# Reshaping a nanobody against the ribonuclease VapC

Our target is the cyanobacterial ribonuclease VapC: MSYLLDTNILTAILKKNEQITNKLEEVDFIGQEVFISRIAYYESKRGLIYANATRQLSELNEVCTNYKILFLDNLEIFERACEIHLDLKRRGNRLEDADILIAATAIAHGLILVSHDSDMQRVPGISLEDWLQTES

Our starting nanobody is: DVQLVESGGGLVQPGGSLRLSCAASESIFRGRAMAWYRQGPGEQRELVAVITSKGRIEYADSVKGRFTISRDNAKNMVYLLMSNLRPEDTAVYYCNRRNGTPWGQGTQVTVSS

Computed backbone of the complex, before any changes:
Amino acid sequence: MSYLLDTNILTAILKKNEQITNKLEEVDFIGQEVFISRIAYYESKRGLIYANATRQLSELNEVCTNYKILFLDNLEIFERACEIHLDLKRRGNRLEDADILIAATAIAHGLILVSHDSDMQRVPGISLEDWLQTES
Amino acid sequence: DVQLVESGGGLVQPGGSLRLSCAASESIFRGRAMAWYRQGPGEQRELVAVITSKGRIEYADSVKGRFTISRDNAKNMVYLLMSNLRPEDTAVYYCNRRNGTPWGQGTQVTVSS
Repeated sequence: MSYLLDTNILTAILKKNEQITNKLEEVDFIGQEVFISRIAYYESKRGLIYANATRQLSELNEVCTNYKILFLDNLEIFERACEIHLDLKRRGNRLEDADILIAATAIAHGLILVSHDSDMQRVPGISLEDWLQTES
Repeated sequence: DVQLVESGGGLVQPGGSLRLSCAASESIFRGRAMAWYRQGPGEQRELVAVITSKGRIEYADSVKGRFTISRDNAKNMVYLLMSNLRPEDTAVYYCNRRNGTPWGQGTQVTVSS
């Protein structure tokens, strides 16, 4: 069982969120793999550049070197993205292209997407977990 | 630049002991489960032991009772005390967060009579 982290989870790692840190340690201990999409890196970095967050930019780079990175280098990713886009358009739903590509990456690699964005539930065939969700 | 530094390997006779050390950067180490792996000639890298920040430990069956993993959270250090060494323990030993990247250079352990 293996995971792909969305941008909002990467942000939580940079903020040293305790809930995410504890979950990552549990995942480490039982030997499950964790991946980061280069797209999530891009989304995080563009926001940090806009905010002039020099320290956090350095931290982003360090965090990303500590994980296995998945790239947009597989045709299947784009085939899944096209299918997702068509399905969403037919249902009148919207996701930004970056979110579609991240979801397609998870599906193409058979990974569980970790995201706090409930809109990801709209993606057909997605396996989704929210590590920031608290019990109500 | 260098985030993981393994040391303490060497040549030792069967039945001997060695203590390996791993210095890790805070970004790899803090709050994460750390592990020792080994890779013998022509083999895949295999897990030897894992330890959480709170001291929960698991060992591979092949080393139980002979190896002891420990960590110093204040110094970002992980250790592997190897006792009663056997020729089949010969390998390059690596530390990392479990399933982490990148890898250090490792430290060679050679058990030979």

Numbering runs sequentially along each chain. The nanobody sits against two target helices, one carrying E25, D28 and F29, the other E62 and N66, with Y67 and K68 just beyond. Every structure here is computed, and every verdict on binding comes from those predictions, not from measurement. Each variant is built on the template, our best design so far.

## S27→N

We begin in CDR1, where S27 hydrogen-bonds to target E62. Introduced into the template, the swap produces a predicted gain in binding.

Asparagine keeps that bond. Elsewhere, the backbone of binder T101 bonds to target N66, and binder R30 eases its like-charge encounter with target K16. These indirect adjustments may explain the gain. This variant becomes the template.

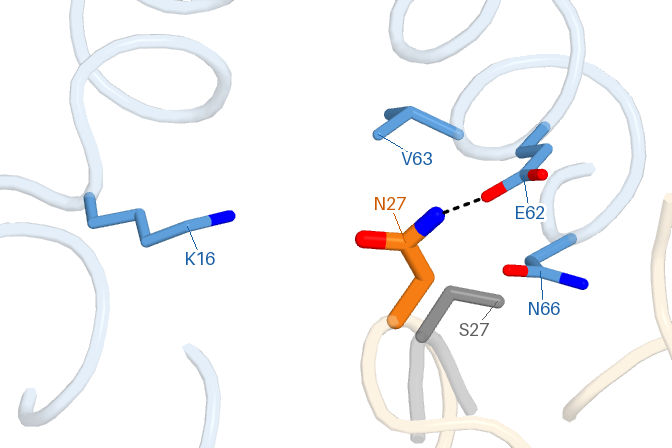
S27→N near target K16, E62 and N66, with the old side chain gray, the new one orange and target residues blue. Each close-up shows one of several predicted models, with close polar atoms joined by dashes; the description keeps to bonds found in a majority of the models.

## F29→Y/I57→T/T101→P

The binder's own F29 makes no lasting contact, I57 grazes the target's F29, and T101 hydrogen-bonds to target T65 and N66. Following these swaps, predicted affinity decreases.

The pose shifts, and P101 only brushes target K68. Proline has neither a hydroxyl nor a backbone NH, so lost hydrogen bonds are a plausible cause, though the other swaps may contribute. We keep the template.

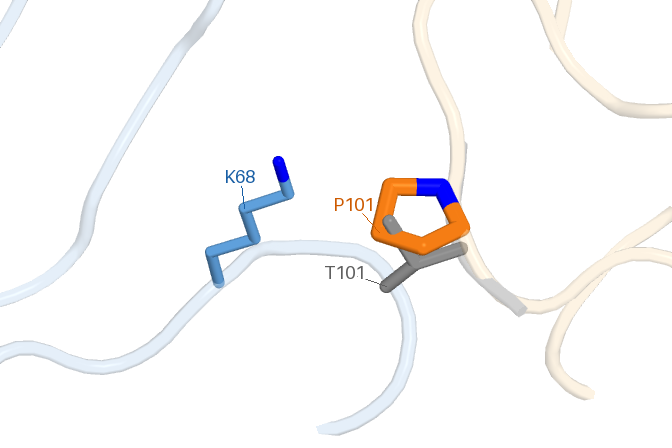
T101→P beside target K68, with the old binder laid onto the new pose.

## R97→E

In CDR3, R97 forms a salt bridge with target D28, leans on Y67 and bonds to the backbone of N66. According to the model, this swap sharply decreases binding.

No reliable placement emerges. Glutamate probably repels D28, and it cannot donate arginine's hydrogen bond. R97 stays.

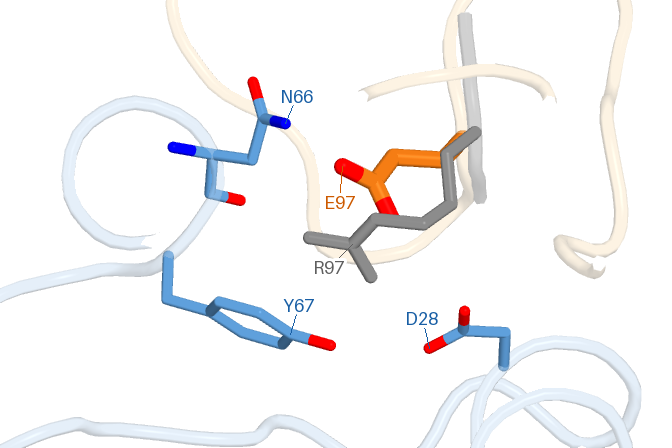
R97→E with target D28, N66 and Y67.

## R32→N/R56→G

Binder R32 also pairs with target D28, while touching L24 and bonding to Y67. Binder R56 rests on target F29. With both swaps, the complex is predicted to form much less readily.

The model cannot settle on an arrangement. Losing charge and reach at either position could be responsible, and we keep both arginines.

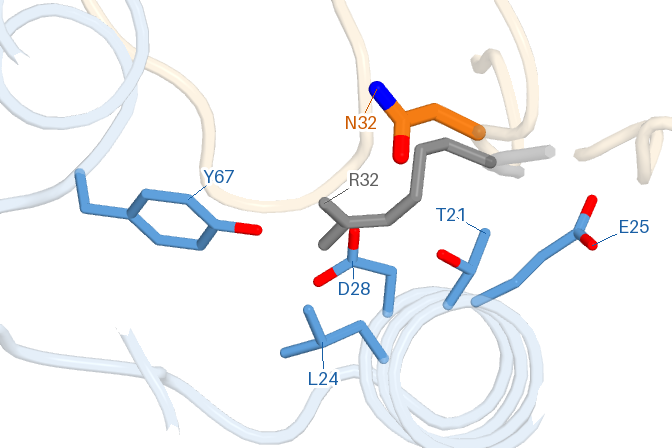
R32→N with target L24, E25, D28 and Y67.

## T52→V

In CDR2, T52 lies against target E25 and F29. Introduced into the template, valine produces a large predicted loss in binding.

The docking becomes uncertain. Valine is nearly threonine's shape, with a methyl in place of the hydroxyl, so this spot beside an acidic residue seems to need polarity. We drop the swap.

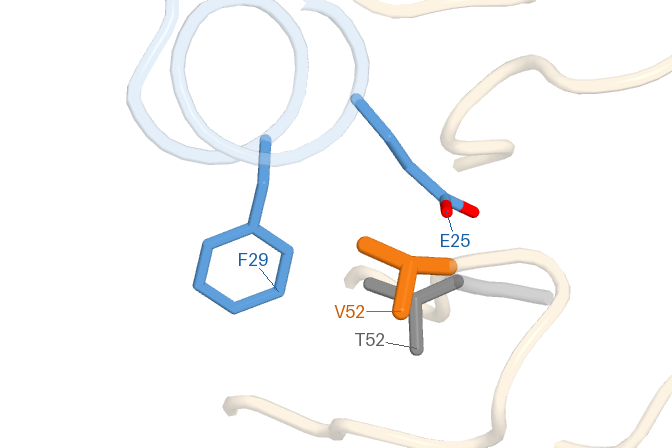
T52→V with target E25 and F29.

## R30→K/N99→G/G100→N

Binder R30 touches target K16, N99 bonds to the target backbone at G31 and Q32, and G100 skims N66. Against the template, computed affinity decreases.

N100 reaches target K68, but K30 and G99 hold nothing steadily, and binder T101 loses its hydrogen bonds. The new contact apparently cannot repay those losses, so the template stands.

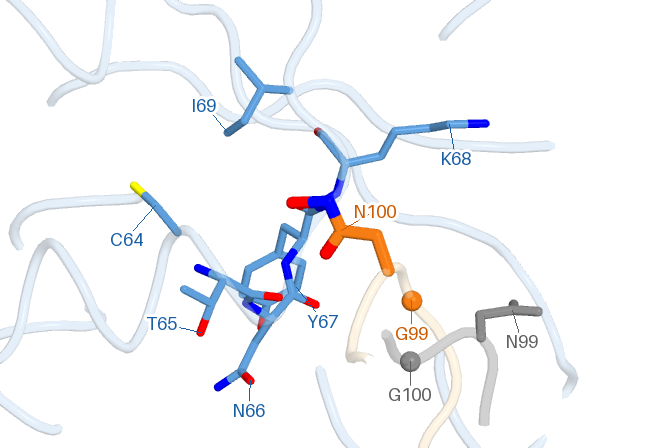
N99→G/G100→N near target N66, Y67 and K68, with the old binder laid onto the new pose.

## A33→L

The binder's small A33 nestles against target D28 and F29. According to the model, leucine here decreases binding.

L33 keeps both contacts and adds a backbone bond to target E25, but neighboring R32 loses its salt bridge to D28. The extra bulk probably disturbs that pairing. Alanine stays.

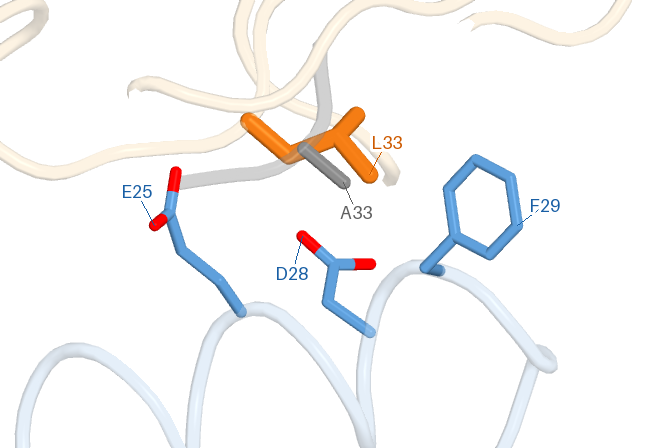
A33→L with target E25, D28 and F29.

## R97→K/T101→N

We return to R97, which engages target D28, N66 and Y67, and to T101, which bonds to T65 and N66. Upon these swaps, the complex is predicted to form less readily.

K97 bonds to N66 but lets go of D28 and Y67, while N101 hardly reaches T65. Positive charge alone may not replace arginine's broad, flat end group, although the change at 101 could also explain the loss. Neither swap is kept.

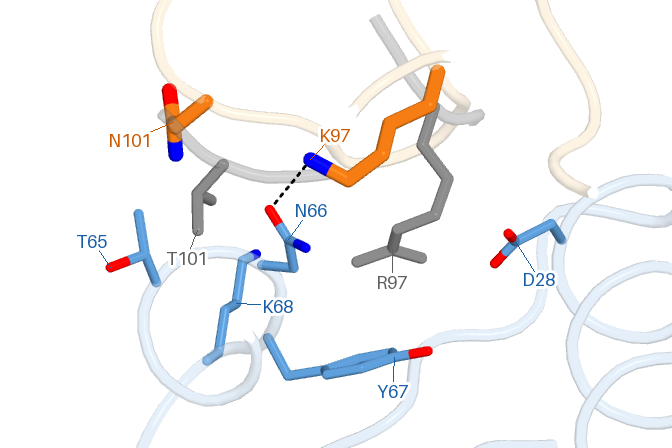
R97→K/T101→N with target D28, T65, N66, Y67 and K68.

## T52→N/K54→R

Binder T52 contacts target E25 and F29, while K54 just grazes N22. Introduced into the template, this pair produces a predicted gain in binding.

The pose shifts. N52 stays on F29, R54 forms a salt bridge with E25, and binder R56 finds another with target E26, although N27 releases E62. Position 52 remains polar, and the better charge pairing along this acidic helix likely helps, but we cannot separate the two swaps. This is our new template.

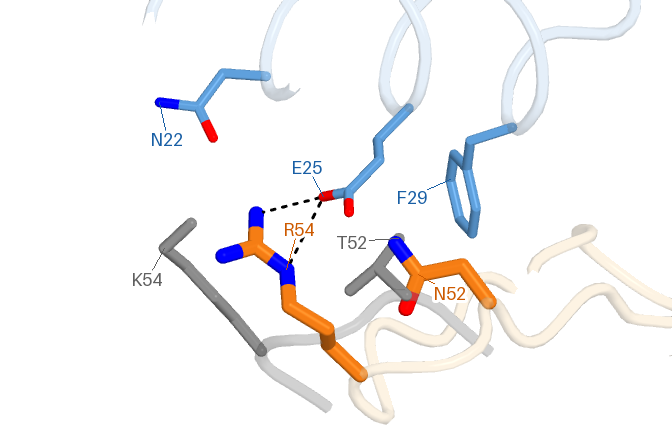
T52→N/K54→R with target N22, E25 and F29.

## I51→L/R56→Y/R98→S

Binder I51 lightly touches target F29. R56 covers that ring and pairs with E26, and R98 bonds to F29's backbone while resting on G31. Following these swaps, predicted affinity decreases steeply.

No dependable complex appears. Tyrosine cannot form the salt bridge, and serine is probably too short for R98's job, so either could be at fault. The template stands.

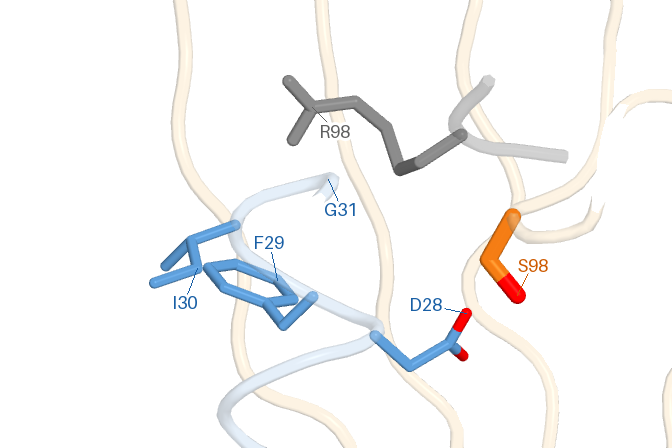
R98→S near target D28, F29 and G31, with the variant laid onto the earlier design's pose.

## R32→I/R56→P/I57→V

Binder R32 and R56 pair with target D28 and E26 respectively, while I57 sits at the fringe of F29. According to the model, these swaps greatly decrease binding.

The binder's position is left unresolved. Both salt bridges become impossible, and proline may also distort CDR2. We keep none of the three.

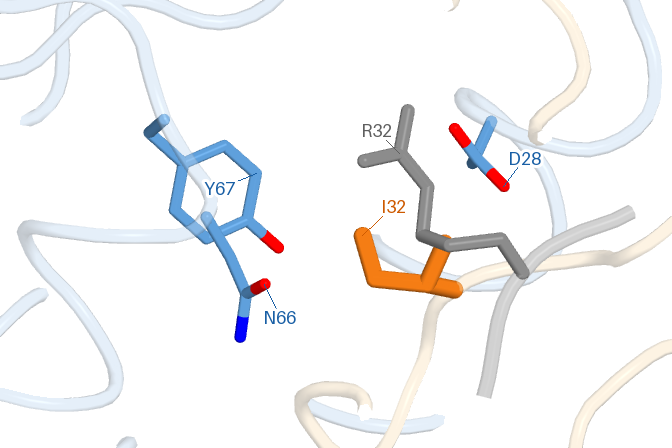
R32→I with target D28, N66 and Y67.

## A33→E

A33 still sits against target D28 and F29, and its backbone now bonds to D28. With glutamate here, the complex is predicted to form far less readily.

We get no trustworthy structure. Where leucine added bulk, glutamate adds bulk and a negative charge beside D28, which may explain the heavier penalty. Alanine remains.

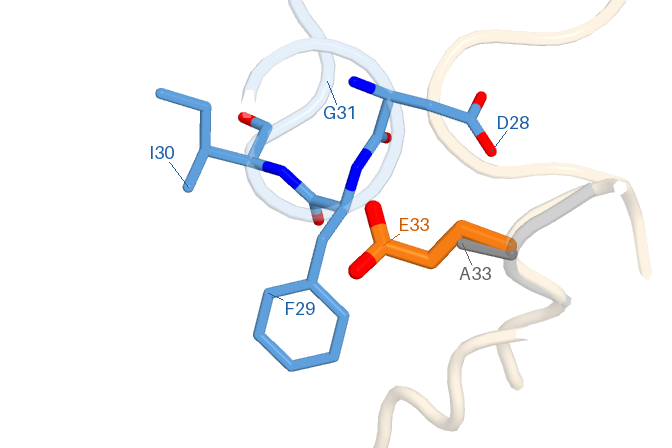
A33→E near target D28 and F29, with the variant laid onto the earlier design's pose.

## E58→L/N99→D/G100→N

Binder E58 lies on target F29, N99 bonds to G31's backbone and touches E33, and G100 has no regular partner. Introduced into the template, these swaps produce a predicted gain in binding.

L58 offers F29 a hydrophobic neighbor and removes a charge facing an acidic surface. D99 lies against target K68, bonding to it through the binder's backbone, and N100 brushes the same lysine. Binder N27, R30 and R32 all gain contact with target N66. The credit cannot be divided, and G100→N has also appeared in a losing variant. All three enter the template.

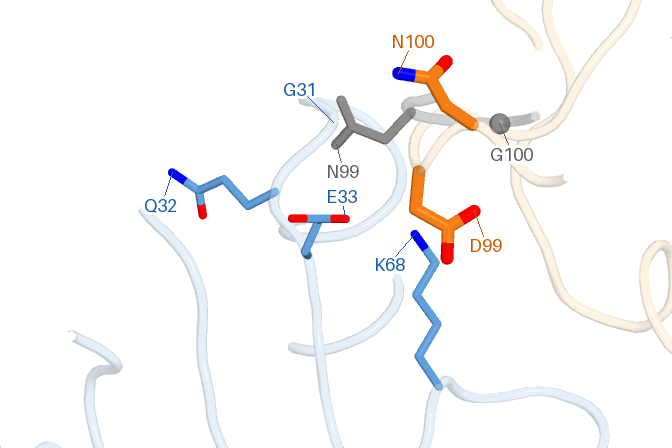
N99→D/G100→N with target G31, Q32, E33 and K68.

## R30→S/D99→W

R30 and D99 now bond through their backbones to target N66 and K68 respectively. Following these swaps, computed affinity decreases sharply.

W99 spreads across target Q32, E33, V34 and Y67 and bonds to D28. But S30 scarcely reaches N66, and binder N27, R32 and R97 all lose contacts with it. The new surface seems a poor trade for that network. We keep the template.

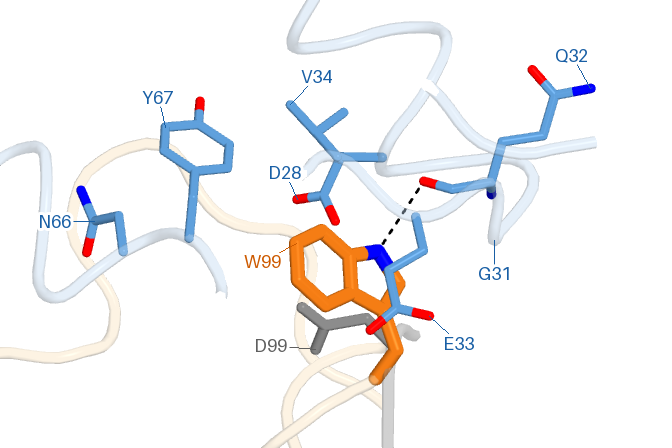
D99→W with target D28, Q32, E33, V34, N66 and Y67.

## R32→H/I57→L

Binder R32 pairs with target D28, lies along Y67 and bonds to N66's backbone, while I57 skims F29. According to the model, these swaps strongly decrease binding.

L57 remains peripheral. H32 hydrogen-bonds to D28 without a salt bridge, and N27 and R30 lose their bonds to N66. Histidine is probably too short and too weakly charged to link the two helices. Neither swap is kept.

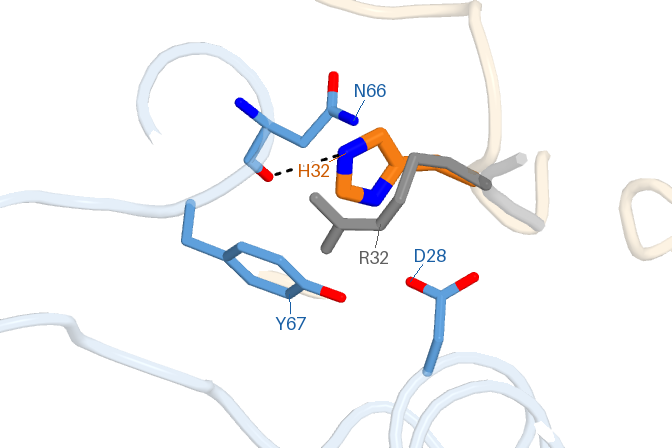
R32→H with target D28, N66 and Y67.

## What this target asks of a binder

The best design carries S27→N/T52→N/K54→R/E58→L/N99→D/G100→N. Its modelled interface is confident, and it is predicted to bind far better than the start.

Here is its sequence: DVQLVESGGGLVQPGGSLRLSCAASENIFRGRAMAWYRQGPGEQRELVAVINSRGRILYADSVKGRFTISRDNAKNMVYLLMSNLRPEDTAVYYCNRRDNTPWGQGTQVTVSS

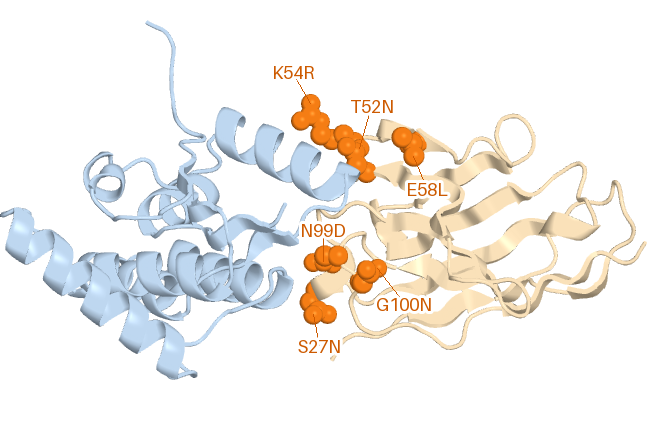
The whole final complex, with the target pale blue, the binder pale orange and side chains that differ from the start as orange spheres.

The predictions favor arginines facing the target's acidic helix: binder R54 at E25, R56 at E26 and R32 at D28. Every variant replacing R32 or R56 fares much worse, though always with other swaps present.

Around target F29, they favor a small residue at binder 33 and a polar one at 52, with V50 and L58 supplying hydrophobic contact and R98 holding the target backbone. On the other side, they favor preserving the hydrogen bonds from binder N27, R30, R32 and R97 to target N66, with D99 beside K68.

They argue against negative charge at binder 33 or 97, bulk at 33, valine at 52, and new contacts that come at the expense of the N66 network.